# Side-chain replacements in an antibody Fv against an archaeal DUF1858 protein

The site on this DUF1858 domain-containing protein, from a Candidatus Woesearchaeota archaeon, posed a mixed chemical problem. Methionine-rich helices lay beside a loop containing cysteine and glycine, so a binder had to cover greasy surface without leaving the intervening polar groups unpaired. All structures and binding outcomes here came from computational prediction rather than measurement.

Target: MENEPKIKANKGMSFFELIEKFPQSTEILQNNGLHCMGCMMAKVESVEQGCKMHGMDDAQIDKMIEEINGEVPNKKTDN

Starting Fv: VH: EVQLLESGGDLIQPGGSLRLSCAASGVTVSDYYMSWVRQAPGKGLEWVSIILVSGTTFYADSVKGRFTISRDNSKNTLYLQMHSLRAEDTAVYYCARNTFFPGMDVWGKGTTVTVSS VL: DIVMTQSPSFLSASVGDRVTITCRASQGIIDALAWYQQKPGKAPKLLIQAASTLQSGVPSRFSGSGSGTEFTLTISSLQPEDFATYYCQQSFDTPFTFGQGTKVEIK

Numbering ran sequentially along each chain. Antibody residues are marked VH or VL. Each candidate was built on, and compared with, the baseline, meaning the best design up to that point.

## VH Y33F and VL F96K

Taken together, VH Y33F and VL F96K appeared to disfavor predicted binding. VH Y33 (CDR-H1) had packed against target M41, E45 and M53, and VL F96 (CDR-L3) against target M41. The candidate could not be docked reliably. Losing a hydroxyl near glutamate or placing a charge beside methionine could each have been responsible.

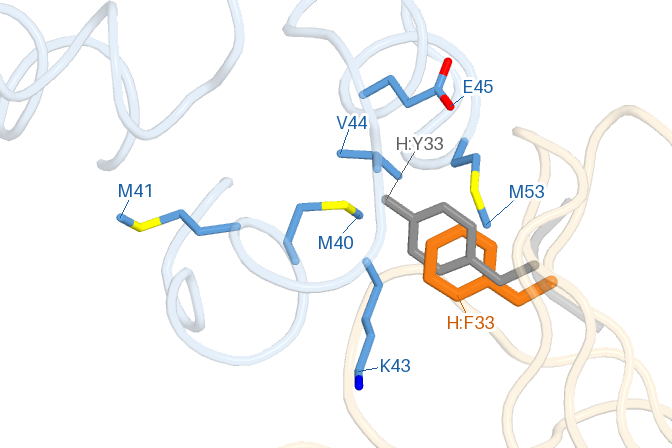
VH Y33F near target M41, E45 and M53, with the old side chain gray, the new one orange and target residues blue. In every panel, a dashed line is a polar contact in that particular model; a bond that most other predictions lack is treated as absent in the text.

## VH F100L and VL F96L

With VH F100L and VL F96L, the binder was predicted to rank below the baseline. VH F100 (CDR-H3) had rested on target F15 and G50, and VL F96 on target M41. No dependable structure emerged, suggesting that hydrophobicity alone could not stand in for at least one ring.

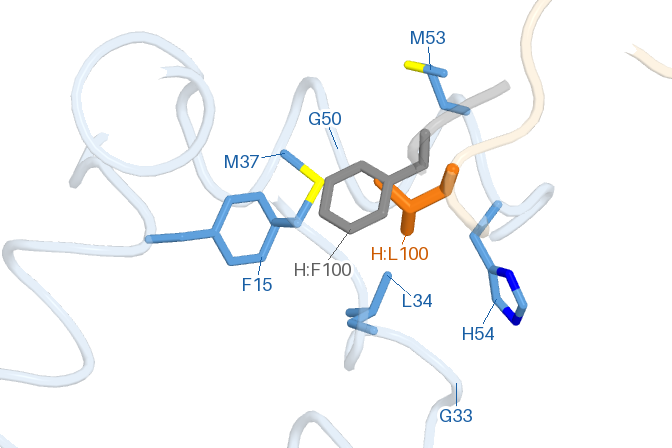
VH F100L near target F15, L34 and G50.

## VH Y32F and VH L52P

Modelling suggested that VH Y32F with VH L52P left recognition about unchanged. VH F32 only grazed target M53, where tyrosine had packed, while VH P52 (CDR-H2) retained leucine's contacts with target M41 and E45. VL F92 gained a backbone hydrogen bond to target M40, and VH P102 lost target M41, changes that may have balanced. Neither replacement was kept.

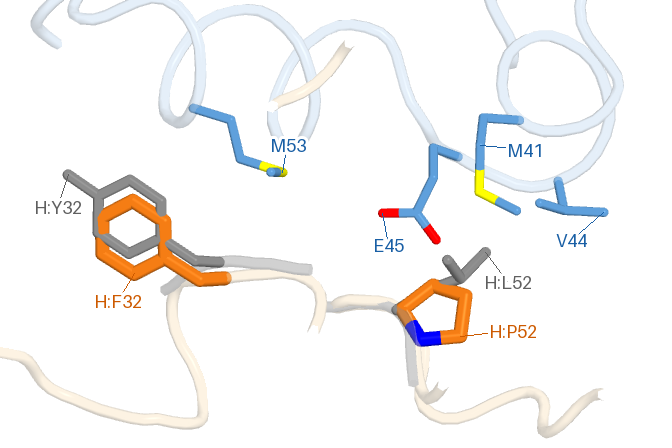
VH Y32F and L52P near target M41, E45 and M53.

## VH T99I and VL A32T

The form carrying VH T99I and VL A32T performed worse than the baseline in prediction. VH T99 (CDR-H3) had scarcely reached target M53, and VL A32 (CDR-L1) had made no consistent contact. The new binding mode was uncertain, and those sparse contacts did not explain the decline.

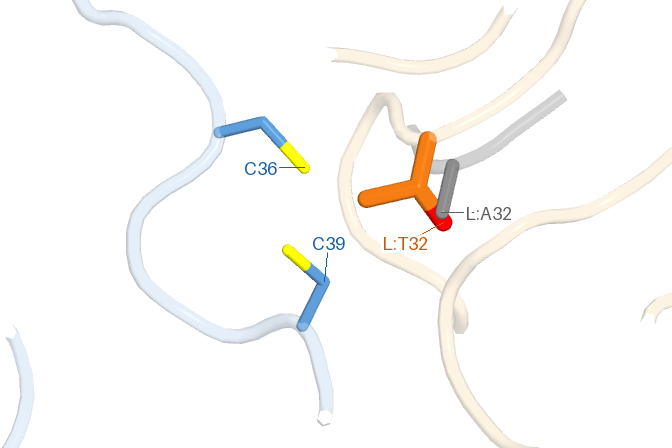
VL A32T near target C36 and C39.

## VH L52S and VH S54Q

Computation placed VH L52S with VH S54Q below the baseline. In CDR-H2, VH L52 had covered target M41 and E45, while VH S54 had hydrogen-bonded to that glutamate. The model could not settle on a complex. Reduced nonpolar cover or an overlong hydrogen-bond donor were possible causes.

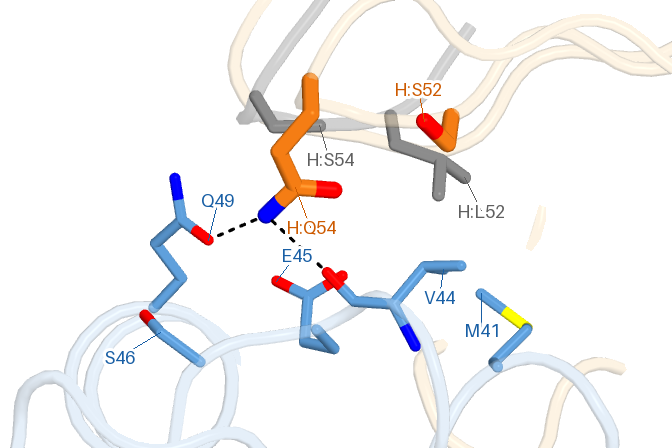
VH L52S and S54Q near target M41, E45 and Q49.

## VH N98L

VH N98L was predicted to be roughly binding-neutral and was not retained. Asparagine and leucine at this CDR-H3 position both merely brushed target M53, apparently leaving little for added hydrophobicity to exploit.

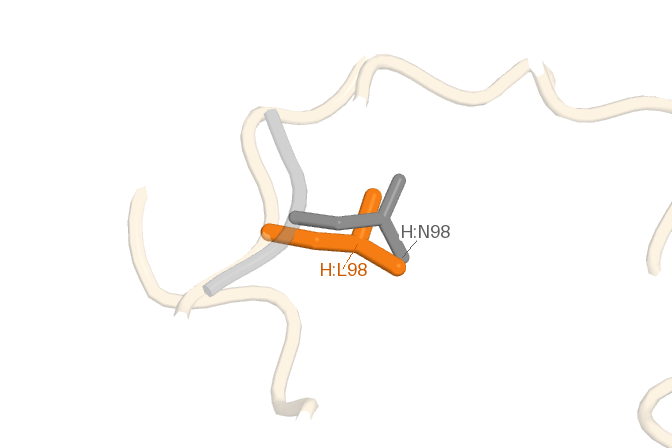
VH N98L, with no target residue close enough to be drawn.

## VH F101P and VL F92T

Together, VH F101P and VL F92T appeared to favor predicted binding strongly, and the candidate became the baseline. VH F101 (CDR-H3) had packed on target C36 alone, whereas proline also reached target G33 and L34. VL F92 (CDR-L3) had skimmed target G38 and M40, whereas threonine hydrogen-bonded to the glycine's backbone.

Further hydrogen bonds joined the VH D31 backbone to target Q49, VH Y33 to target E45, and the VH F100 backbone to target H54. The smaller residues may have let the antibody sit closer, although their contributions could not be separated.

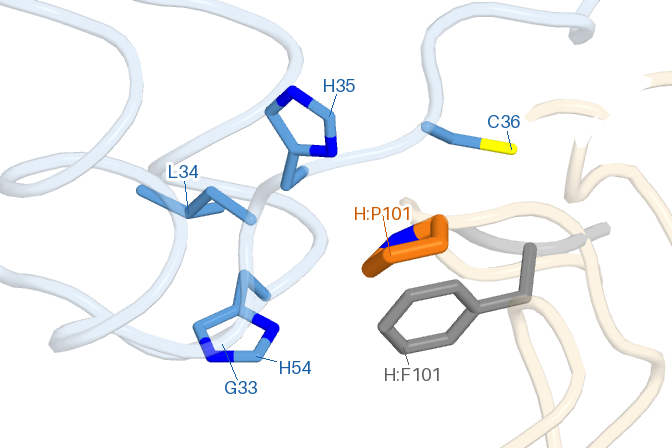
VH F101P near target G33, L34 and C36.

## VH F100V

With VH F100V, the binder was predicted to rank far below the baseline. The ring had by then been contacting target F15, L34, M41, A42, G50 and M53. Valine yielded no trustworthy complex, probably because it was too short to fill this largely nonpolar pocket.

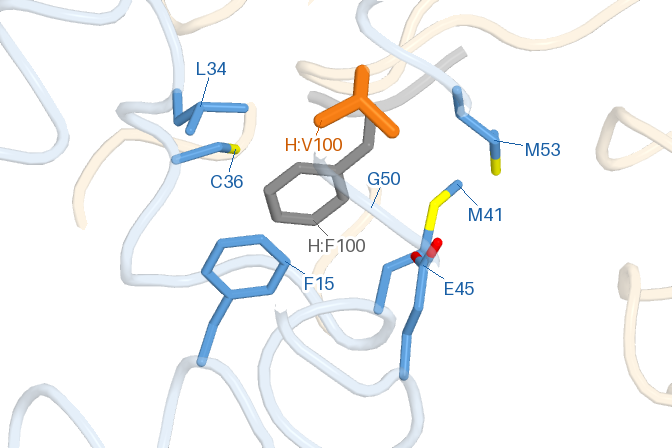
VH F100V near target F15, L34, M41 and G50.

## VL S91W

Modelling suggested that VL S91W enhanced recognition, and it was carried forward. At this CDR-L3 position, tryptophan preserved serine's backbone-to-backbone hydrogen bond with target M40 and added packing on target M41. Aromatic cover of methionine plausibly outweighed the loss of two contacts, VH D31 with target Q49 and VL T94 with target M40.

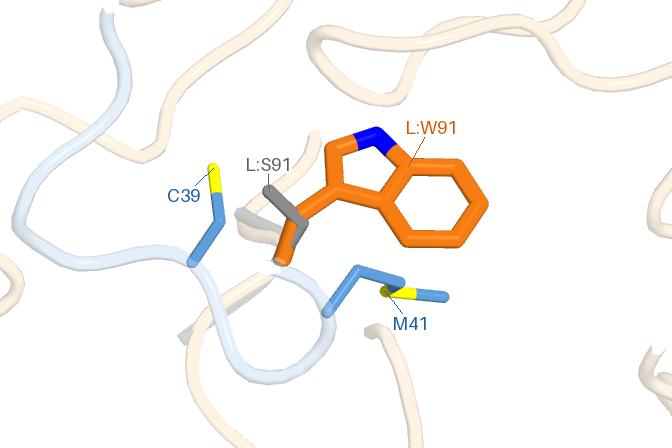
VL S91W near target C39 and M41.

## VL D31I and VL T92L

The form carrying VL D31I and VL T92L performed far worse than the baseline in prediction. VL D31 (CDR-L1) had packed on target C36 and M37 and hydrogen-bonded to the backbone of target M37 and G38. VL T92 had also bonded to that glycine. No convincing placement was found, consistent with aliphatic side chains being unable to supply those bonds.

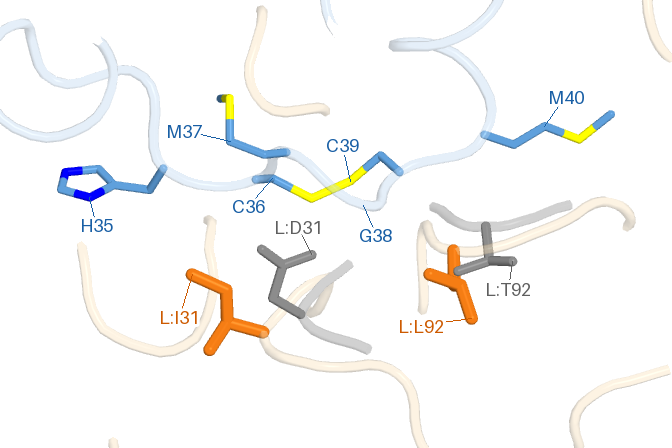
VL D31I and T92L near target C36, M37 and G38.

## VH F100L

Computation placed VH F100L, now alone, far below the baseline. Leucine kept target F15, G50 and the backbone's bond to target H54, and picked up target M53, but lost target L34, M41 and A42. The bond between VH Y33 and target E45 also disappeared, and new contacts from VH L52, VH S54 and VL T94 did not compensate. Like valine, leucine seemed too small for the pocket.

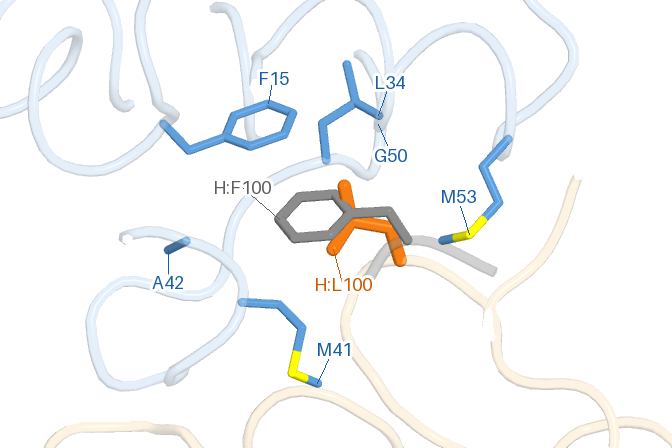
VH F100L near target F15, L34, M41 and A42.

## VL F96L

VL F96L was a predicted loss for binding. Phenylalanine had spanned target M40 and M41, but leucine reached only the former. Despite gains elsewhere, VH Y33 lost its bond to target E45, VH F100 lost target A42, and VL D31 stopped packing on target M37. The ring may therefore have supported the wider fit.

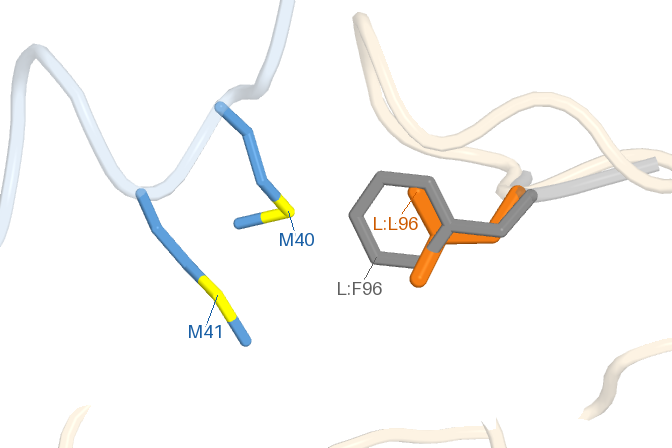
VL F96L near target M40 and M41.

## VH D31L and VL A50P

Taken together, VH D31L and VL A50P appeared to disfavor predicted binding. VH D31 (CDR-H1) had grazed target M53, and leucine did likewise while brushing target Q49. VL P50 (CDR-L2) packed on target C36, which alanine had only skimmed, and VL T94 regained target M40. These added contacts did not account for the decline.

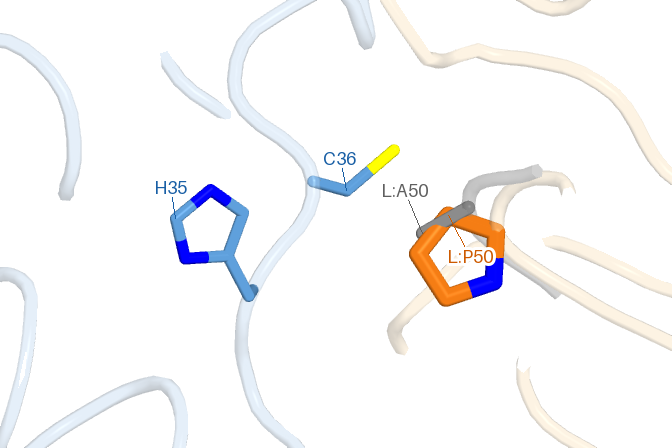
VL A50P near target H35 and C36.

## VH Y33W and VH V53R

With VH Y33W and VH V53R, the binder was predicted to rank above the baseline, and both were adopted. VH W33 kept tyrosine's packing on target M41 and E45 and its hydrogen bond to the glutamate, while exchanging target M53 for M40 and V44. VH V53 (CDR-H2) had hardly reached target Q49, whereas arginine lay along target E45, Q49 and M53 and formed a salt bridge with the glutamate.

Charge pairing and broader aromatic cover plausibly both helped, although neither was tested alone. The gain came even though VL W91 and VL F96 stopped packing on target M41.

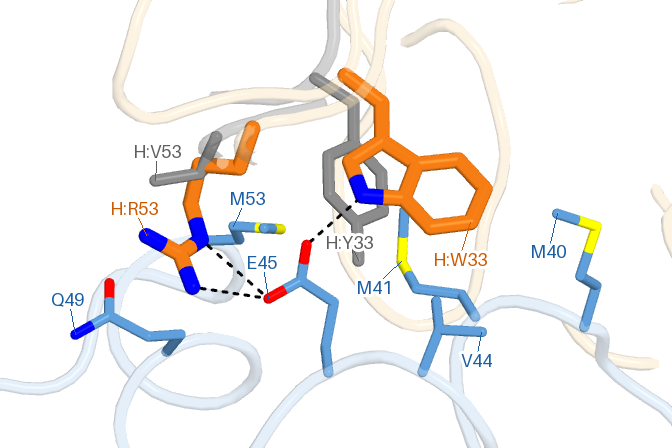
VH Y33W and V53R near target M40, V44, E45 and Q49.

## VH N98L

Modelling suggested that VH N98L again had little effect on recognition, and it was not kept. Leucine packed on target M41, which asparagine had only grazed, but VL D31 stopped packing on target M37, possibly cancelling any benefit.

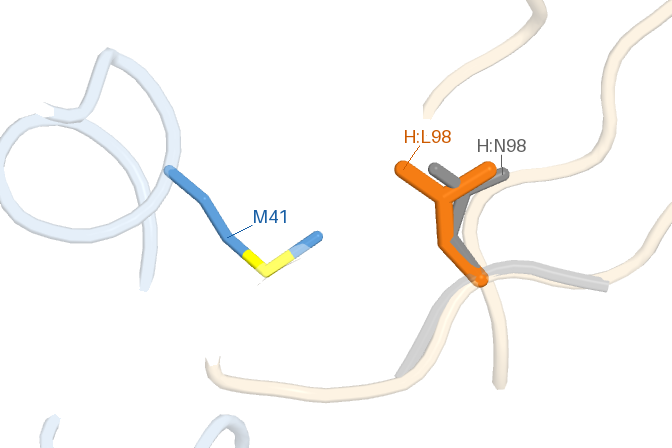
VH N98L near target M41.

## VH T99Y and VL T92L

The form carrying VH T99Y and VL T92L performed far worse than the baseline in prediction. VH T99 had hydrogen-bonded to the target M53 backbone, whereas tyrosine packed on target M53 and H54 and bonded to the histidine's backbone. VL L92 traded threonine's bond to target G38 for packing there and a backbone bond to target M40. Both candidates containing VL T92L dropped steeply, implicating that replacement without isolating it.

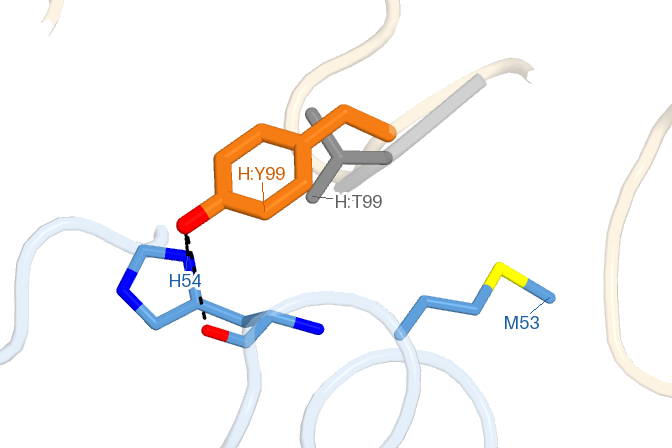
VH T99Y near target M53 and H54.

## The resulting design

The best design combined VH Y33W, V53R and F101P with VL S91W and F92T. It was predicted to bind far better than the starting Fv, and its interface was modelled with confidence.

Final Fv: VH: EVQLLESGGDLIQPGGSLRLSCAASGVTVSDYWMSWVRQAPGKGLEWVSIILRSGTTFYADSVKGRFTISRDNSKNTLYLQMHSLRAEDTAVYYCARNTFPPGMDVWGKGTTVTVSS VL: DIVMTQSPSFLSASVGDRVTITCRASQGIIDALAWYQQKPGKAPKLLIQAASTLQSGVPSRFSGSGSGTEFTLTISSLQPEDFATYYCQQWTDTPFTFGQGTKVEIK

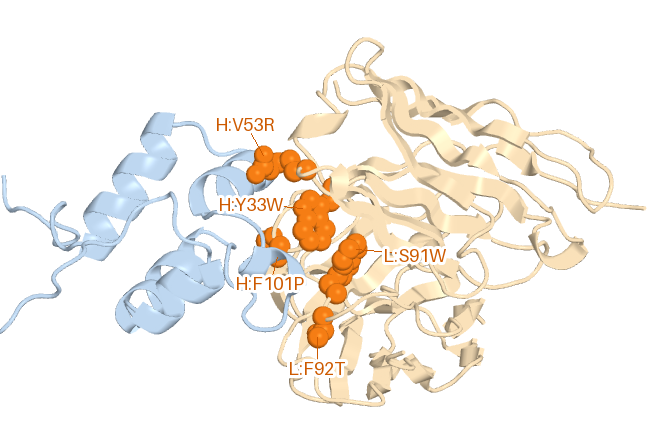
The whole final complex, with the target pale blue, the binder pale orange and side chains that differ from the start as orange spheres.

## What the predictions favored at this site

The predictions favored aromatic bulk against the nonpolar surface. The clearest case was VH F100, in the pocket formed by target F15, L34, M41, A42 and G50. Near target M40 and M41, single replacements also supported VL W91 over serine and VL F96 over leucine.

The target loop from G33 to C39 appeared to suit compact residues, with VH P101 packing against it and VL D31 and T92 hydrogen-bonding to its backbone. Target E45 appeared to suit a hydrogen-bond donor and a positive charge, supplied by VH W33 and R53. These preferences rested on paired replacements and were less certain individually.

The predictions argued against shrinking VH F100 or VL F96 to aliphatic residues and, more tentatively, against replacing the polar side chains facing the target backbone with greasy ones. Extra hydrophobicity at VH position 98 brought no predicted advantage.